# Designing a minibinder for a Serinicoccus leucine rich repeat variant

The target is a leucine rich repeat variant from Serinicoccus.

Target sequence: MSCVTFLTDEQRRRLHLAALDGTPVSTFRSPEVTGSTLRRLRALAQDPRPGIRASAAAHRHAPADLLHTLADDEDTRVRVALARNAWAGPDLLDRLAGDAAAAVRQWVAVHPAAPAQARKRLAQDEDPQVRAVLAMVTSSR

Starting binder: SEEEEETALEYLGQRLKLIAYEYEDEAKAKGGVEENLKYGKAAMRALLKEFLADKGAPPSSPFGRRAVKIKNRVIASFTRRIRAI

Here is the predicted structure of the unmutated complex.
């Protein structure tokens, strides 16, 4: 289990909005991932420490194949980092909506790119907190 | 816990360095050293803000001060390297 305590609903919402709104991508030119950065990401993704693998999982523009490999990571912290990645695509989020860890599914529920089919499954999730955070996000849209 | 905090700070450092490397590589490939320096710093400051919000830790807290120091070290190193291009 991740050592990070679950945020309150308001903290989760604020972080989510800050990840999207407080990173002013439209005013900052984001470079493309270079070959050297890709090699660094692949090396970080194989580090024995899950906190370090999570840094690769959280990186913007990480290649989709790397992110899908990290979705198989044994440590929930790594998979939570994927679910929190603002650049995570809908296919990855759909996969993570079925994750065994409720913490991962909770983060998918608040992710703006989560596809409709994932949200439908999460609305009937066995974990009441997953259902609660999804309802909160849906009602505030 | 202190172990959780150490892991979180190492995570922050790695993410900041990845941003720095991307802007350095862009400057090496296409020029625009001062533009990339400006945008790289801005991206790193935004990341720190997100990180501290996620942890519920203001920058003035003991944990927040450690995070700010890491960001400052990465920015200083980034500034030196990109200007040496």
């Amino acid at each position: 289990m991740s050592c990070v305590t679950f945020l309150t609903d308001e903290q989760r919402r604020r972080l989510h909005l800050a990840a999207l709104d407080g990173t002013p991508v439209s005013t900052f030119r984001s470079p493309e991932v270079t070959g050297s950065t890709l090699r660094r990401l692949r090396a970080l993704a194989q580090d024995p420490r899950p906190g370090i693998r999570a840094s690769a999982a959280a990186h913007r523009h990480a290649p989709a194949d790397l992110l899908h490999t990290l979705a198989d990571d044994e440590d929930t912290r790594v998979r939570v980092a994927l679910a929190r990645n603002a650049w995570a695509g809908p296919d990855l989020l759909d996969r993570l909506a079925g994750d065994a860890a409720a913490a991962v599914r909770q983060w998918v529920a608040v992710h703006p790119a989560a596809p409709a089919q994932a949200r439908k499954r999460l609305a009937q999730d066995e974990d009441p907190q997953v259902r609660a955070v999804l309802a909160m996000v849906t009602s505030s849209r | 816990s202190e172990e959780e905090e150490e892991t979180a700070l190492e995570y922050l450092g790695q993410r900041l360095k990845l941003i720095a490397y991307e802007y350095e590589d862009e400057a090496k490939a296409k020029g625009g050293v001062e533009e990339n320096l400006k945008y790289g710093k801005a991206a790193m400051r935004a990341l720190l803000k997100e990180f501290l919000a996620d942890k519920g830790a203001p920058p003035s807290s003991p944990f927040g001060r450690r995070a700010v120091k890491i960001k400052n070290r990465v920015i200083a190193s980034f500034t030196r390297r990109i200007r040496a291009i």

All structures and outcomes here are computed, with each edit's effect inferred from a predicted interface rather than measured.

## Trial 1: Y21L and Y23L

Problem: In the starting binder, our template, Y21 on helix 1 rests against target R40. Binder Y23 touches target P31 and hydrogen-bonds to the backbone of target R29. What happens if both become leucine?

Solution: The pair is expected to reduce affinity, and no reliable pose emerges. Leucine has neither an aromatic face nor a hydroxyl, though either position could be responsible.

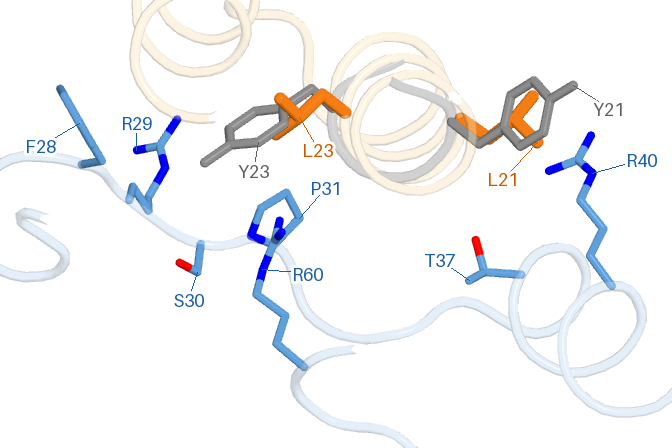
Y21L and Y23L overlaid on the template's pose near target R29, P31 and R40, with old side chains gray, new ones orange and target residues blue. Each close-up shows one of several predicted models, with close polar atoms joined by dashes; the description keeps to bonds found in a majority of the models.

## Trial 2: L18A and E35A

Problem: Binder L18, on helix 1, nestles among target R40, L41, L44 and H59, while binder E35, on helix 2, grazes target R29. How do two alanines compare?

Solution: This is a poorer predicted binder, with uncertain placement. Lost hydrophobic packing at binder position 18 is a plausible cause, but the edits are not separated.

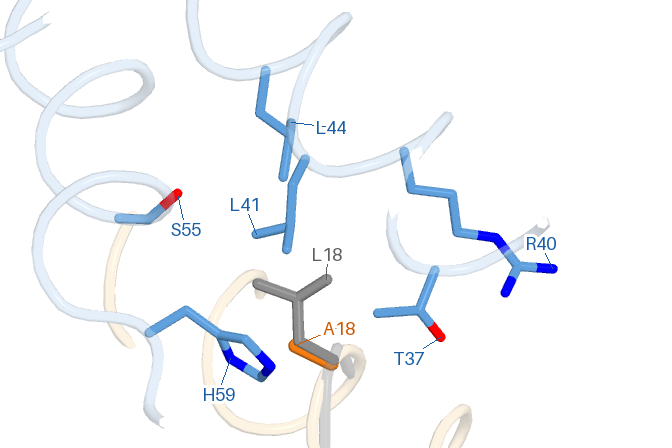
L18A overlaid on the template's pose near target L41, L44 and H59.

## Trial 3: Y23T

Problem: Binder Y23 meets the target loop at R29 and P31. What does threonine, another hydroxyl-bearing residue, do here?

Solution: Affinity is expected to fall, and the model settles on no pose. Threonine is probably too short to reach the backbone or cover the proline.

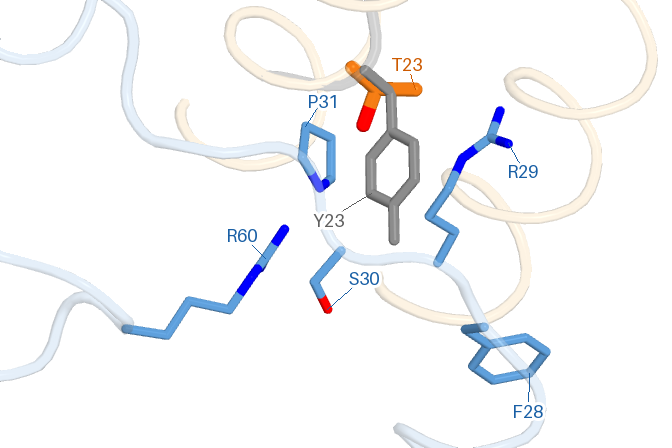
Y23T overlaid on the template's pose near target R29 and P31.

## Trial 4: R15W

Problem: Binder R15, on helix 1, lies against target S55 and A58 and hydrogen-bonds to the latter's backbone. How does tryptophan fare?

Solution: R15W makes a poorer predicted binder, without a dependable pose. A rigid ring may fit this helical surface less easily than a flexible arginine. The starting sequence remains the template.

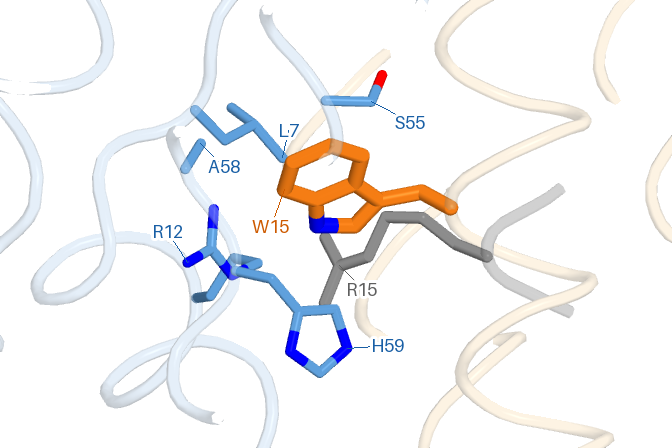
R15W near target S55, A58 and H59.

## Trial 5: Y11Q

Problem: Binder Y11, on helix 1, covers target A54, S55 and A58. What follows from a change to glutamine?

Solution: Y11Q is expected to enhance affinity greatly and becomes the template. Binder Q11 touches target G51, A54 and S55. Target R77 gains a salt bridge from binder E3, plus a hydrogen bond and packing from binder T7. Binder E10 loses its salt bridge to target R49, and binder D25 releases target T34. The slimmer side chain may let the helix settle toward target R77.

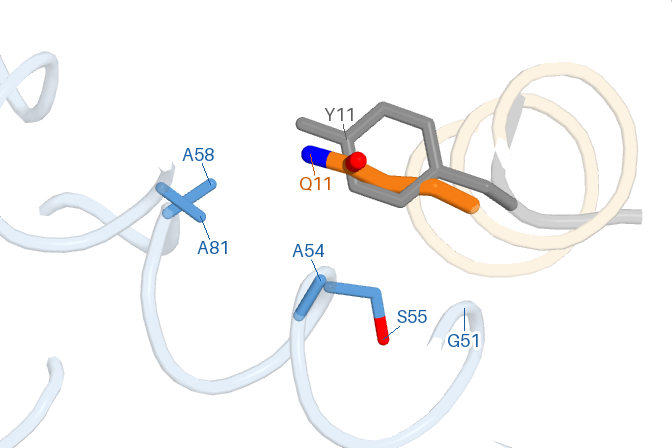
Y11Q near target G51, A54, S55 and A58.

## Trial 6: Y21D

Problem: Binder Y21 leans on target R40. What if it becomes a negatively charged aspartate?

Solution: The variant is a much poorer predicted binder and has no trustworthy pose. Like the earlier leucine result, this fits an arginine that favors a broad ring beside it.

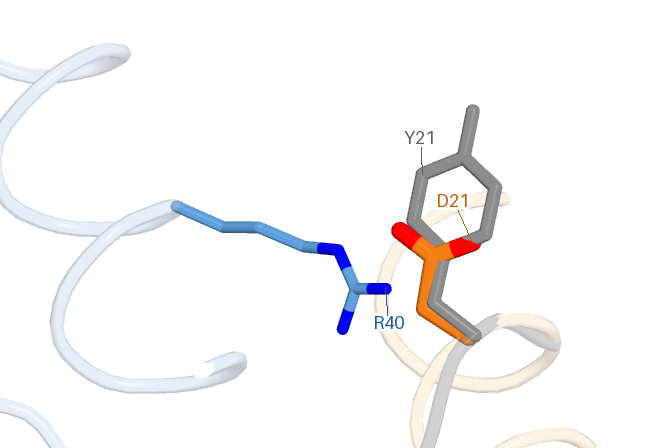
Y21D overlaid on the template's pose beside target R40.

## Trial 7: A43F and P62L

Problem: Binder A43, on helix 2, brushes target F28, and binder P62, on helix 3, makes no consistent contact. What do phenylalanine and leucine, respectively, bring?

Solution: Together they are expected to reduce affinity sharply, leaving the pose unresolved. The ring might crowd the interface, or losing proline might alter the fold; the contacts cannot decide.

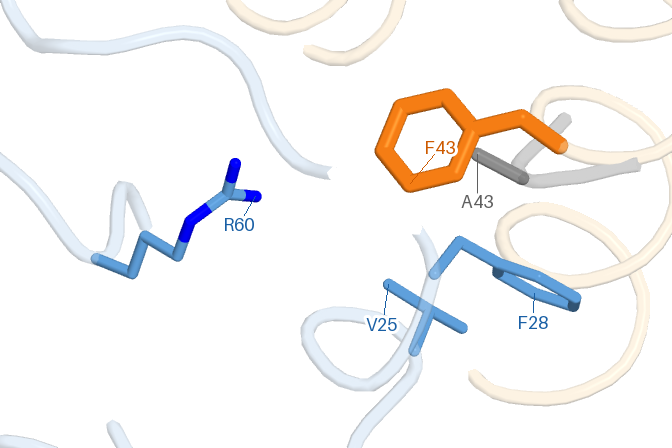
A43F overlaid on the template's pose near target V25 and F28.

## Trial 8: T7S

Problem: Binder T7, on helix 1, touches and hydrogen-bonds to target R77. What happens when serine removes its methyl group?

Solution: Predicted affinity is about the same, so the template keeps threonine. Binder S7 still touches target R77 but hydrogen-bonds to the backbone of target G51, while binder E10 loses that backbone bond and its contact with target I52. The exchanges may roughly cancel.

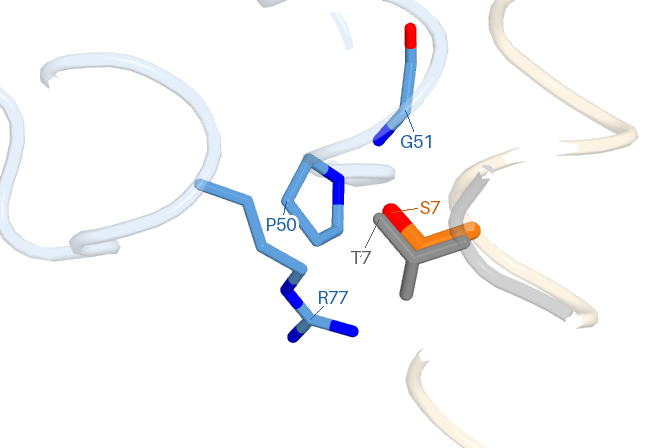
T7S near target P50, G51 and R77.

## Trial 9: E22D

Problem: Binder E22, on helix 1, touches target P31 and T37, hydrogen-bonds to target H59 and pairs with target R60. How does the shorter aspartate compare?

Solution: A large drop in affinity is expected, with no reliable pose. Since the charge is unchanged, reach may matter, as may aspartate's weaker preference for helices.

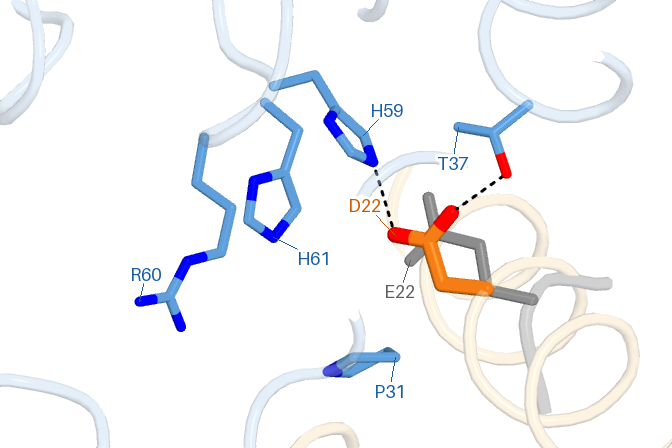
E22D near target P31, T37, H59 and R60.

## Trial 10: E50R

Problem: Binder E50, on helix 2, only skims target V25. What does reversing its charge do?

Solution: E50R gives a better predicted binder and is carried forward. Binder R50 hydrogen-bonds to the backbone of target A18 and L20 and rests against target D21, which also gains a salt bridge from binder R15. A long, positive donor plausibly suits these carbonyls and the nearby acid.

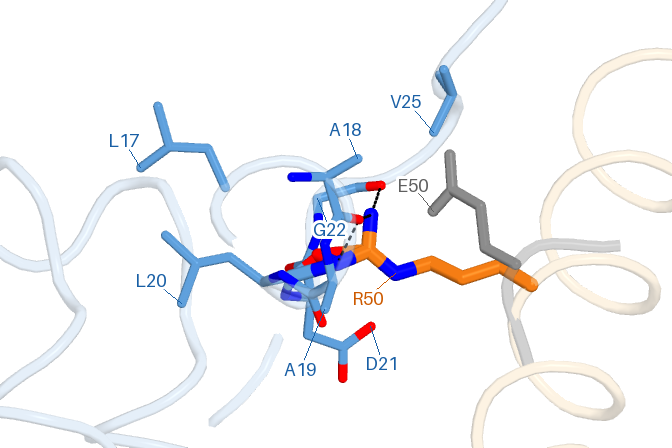
E50R near target A18, L20, D21 and V25.

## Trial 11: Y23Q

Problem: Binder Y23 still touches target P31 and bonds to the backbone of target R29. How does glutamine, a flexible hydrogen-bond donor, fare?

Solution: It is expected to reduce affinity greatly, and placement becomes uncertain. Taken with threonine, this suggests that a polar group needs tyrosine's ring and reach here.

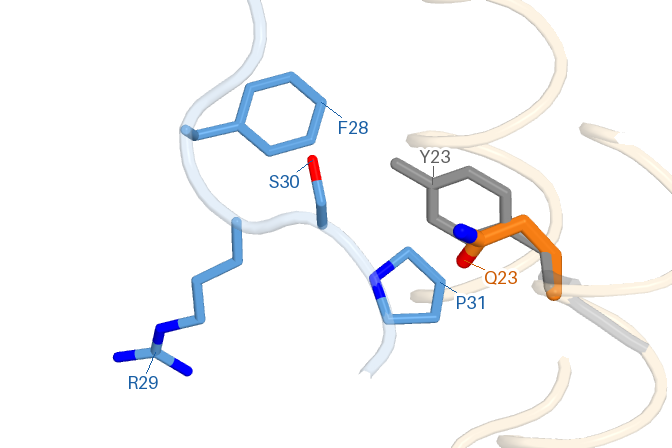
Y23Q overlaid on the template's pose near target R29 and P31.

## Trial 12: E10I and E35W

Problem: Binder E10, on helix 1, touches target R49, G51 and I52 and hydrogen-bonds to that glycine's backbone. Binder E35 grazes target R29. What if they become isoleucine and tryptophan?

Solution: The result is a far poorer predicted binder with no dependable pose. Either bulky hydrophobic residue might fit badly, and their effects cannot be separated.

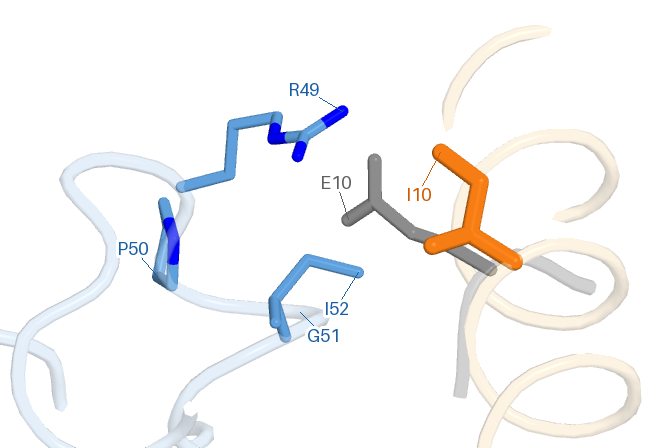
E10I near target R49, G51 and I52.

## Trial 13: E10A and Q11Y

Problem: Binder E10 lies against target R49, G51 and I52, and binder Q11 against target G51, A54 and S55. What does alanine at the first, with tyrosine restored at the second, do?

Solution: The combination is expected to enhance affinity and becomes the template. Binder A10 just brushes target I52, while binder Y11 spans target G51, A54, S55 and A58. Removing this tyrosine helped earlier, so its value may depend on context, perhaps a smaller neighbor. Neither edit can take the credit alone.

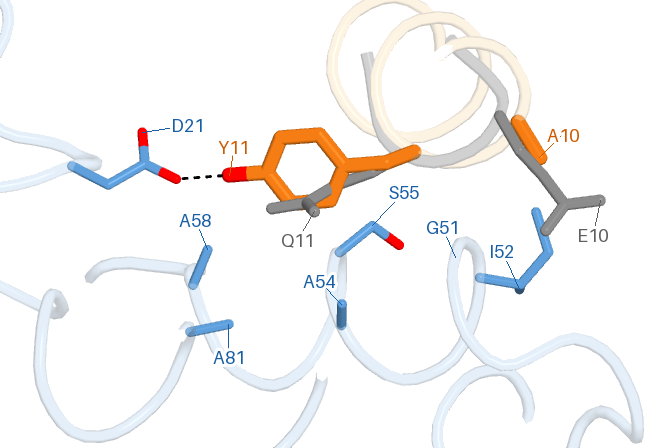
E10A and Q11Y near target G51, I52, A54, S55 and A58.

## Trial 14: A43L

Problem: Binder A43 now sits against target F28. What does the larger leucine do?

Solution: Predicted affinity is essentially unchanged, and alanine stays. Binder L43 has no consistent target contact, though binder R50 regains a contact with target D21 that the template lacks. The extra bulk seems tolerated but unused.

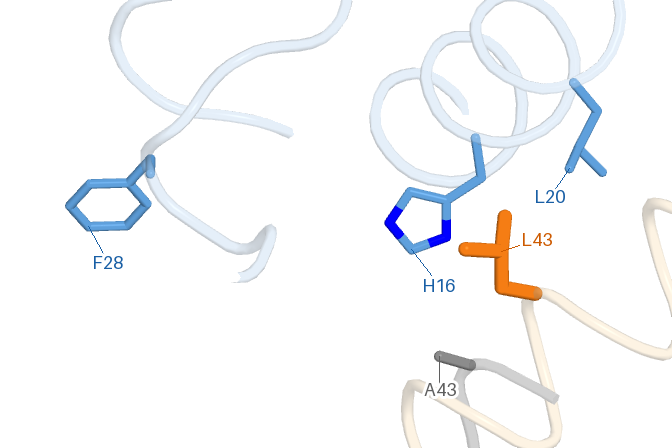
A43L near target H16, L20 and F28.

## Trial 15: L18V

Problem: Binder L18 fits against target L41, L44 and H59. How does valine, also hydrophobic, compare?

Solution: L18V is a much poorer predicted binder, and its pose is unresolved. Valine probably falls short of the target's leucines, and it is less suited to a helix.

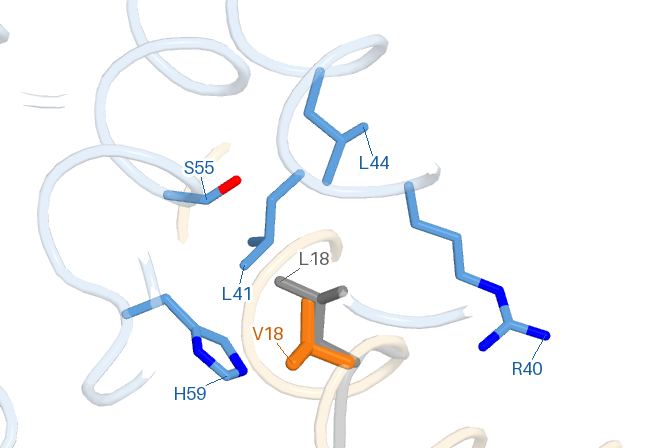
L18V overlaid on the template's pose near target L41, L44 and H59.

## Trial 16: R15T and L18Y

Problem: Binder R15 lies along target S55 and A58, and binder L18 meets target L41, L44 and H59. What follows from threonine and tyrosine in their places?

Solution: Expected affinity falls steeply, with no trustworthy pose. Threonine may lose packing, tyrosine may overfill the site, or both.

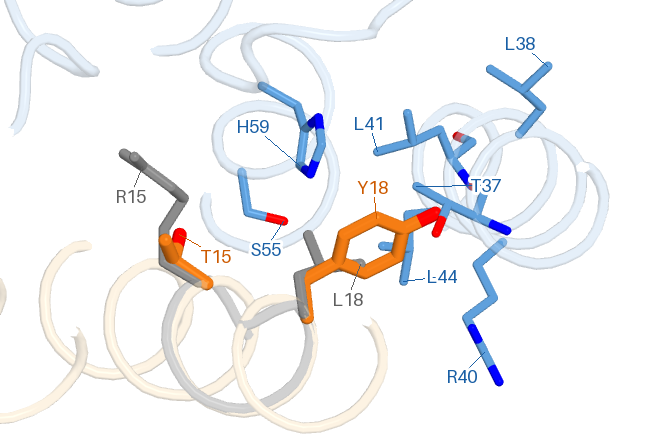
R15T and L18Y overlaid on the template's pose near target L41, L44, S55 and H59.

## Trial 17: E22P

Problem: Binder E22 touches target P31 and hydrogen-bonds to target H59. What does proline do here?

Solution: E22P is expected to reduce affinity greatly, and the model cannot place the binder reliably. Proline cannot make that side-chain bond and probably distorts helix 1.

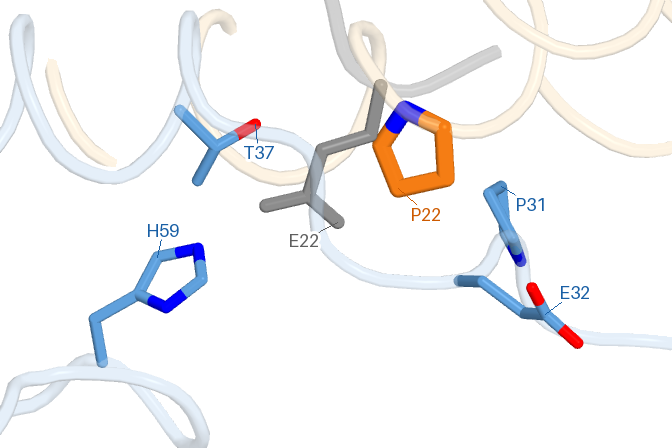
E22P overlaid on the template's pose near target P31 and H59.

## Trial 18: D54Y

Problem: Binder D54, on helix 2, forms a salt bridge with target R84. How does tyrosine fare beside this arginine?

Solution: It yields a far poorer predicted binder of uncertain pose. This arginine apparently favors a compact acid over a ring.

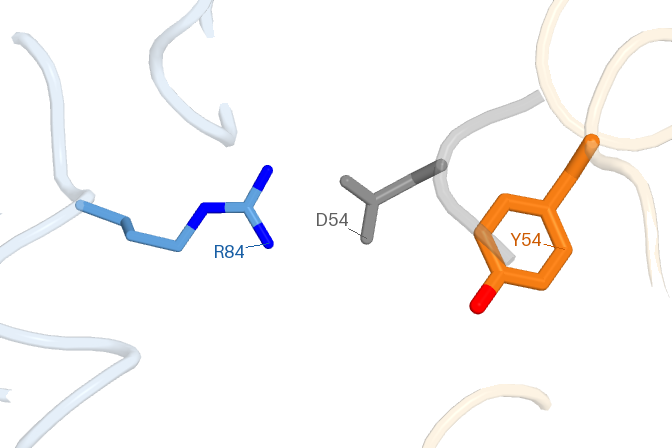
D54Y overlaid on the template's pose beside target R84.

## Trial 19: E3D and E22Q

Problem: Binder E3, on helix 1, forms a salt bridge with target R77, and binder E22 contacts target P31 and H59. What happens when the first is shortened and the second neutralized?

Solution: These edits are expected to reduce affinity sharply, and no reliable pose emerges. Lost reach or lost charge could each explain it.

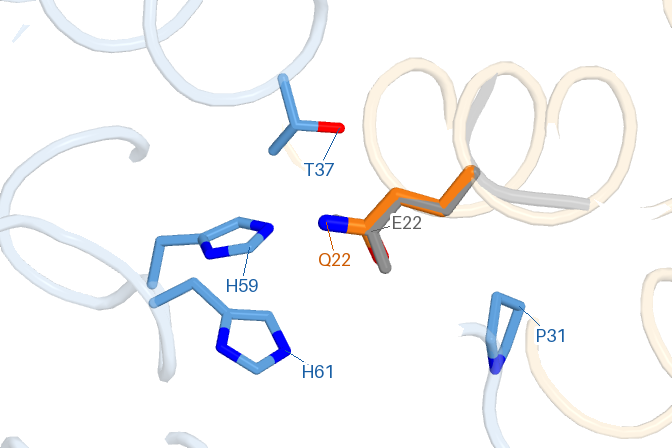
E22Q near target P31, T37 and H59.

## What this target wants from a binder

The best design comes from trial 13 and is a far better predicted binder than the start, with a confidently modelled interface. It differs only by E10A and E50R, since Y11Q is reversed.

Final binder: SEEEEETALAYLGQRLKLIAYEYEDEAKAKGGVEENLKYGKAAMRALLKRFLADKGAPPSSPFGRRAVKIKNRVIASFTRRIRAI

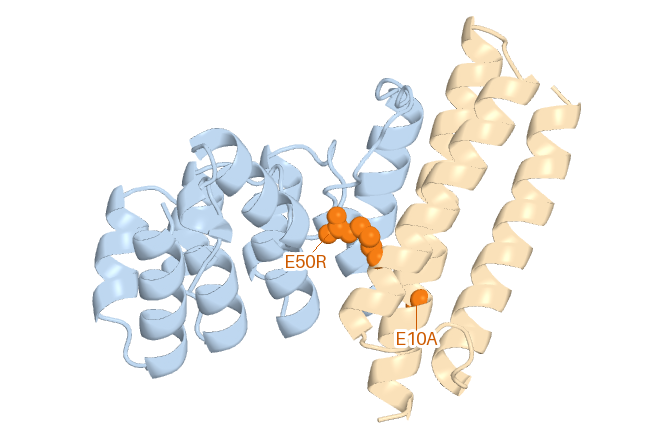
The final complex, with the target pale blue, the binder pale orange and side chains that differ from the start as orange spheres.

The predictions favor an interface carried mainly by binder helix 1. Binder L18 supplies a medium-sized hydrophobic side chain for target L41, L44 and H59, with binder Q14 and R15 packing nearby. Binder Y21 offers a ring to target R40, and binder Y23 a ring and hydrogen bond to the target loop at R29 and P31. Binder E22 provides a full-length acid for target H59. Binder Y11 covers the target helix around A54 and is favored in combination with a small A10.

Acids meet the target's arginines: binder E3, D25, E26 and D54 pair with target R77, R40, R29 and R84, respectively. Binder position 7 accepts threonine or serine. On helix 2, binder Y39, A42 and A43 surround target F28. Arginine is favored over glutamate at binder position 50, although its contacts near target D21 do not persist in the final model.

The predictions argue against shortening binder L18 or E22, removing the rings of binder Y21 or Y23, putting proline at binder position 22, and placing bulky aromatics at binder positions 15 or 54.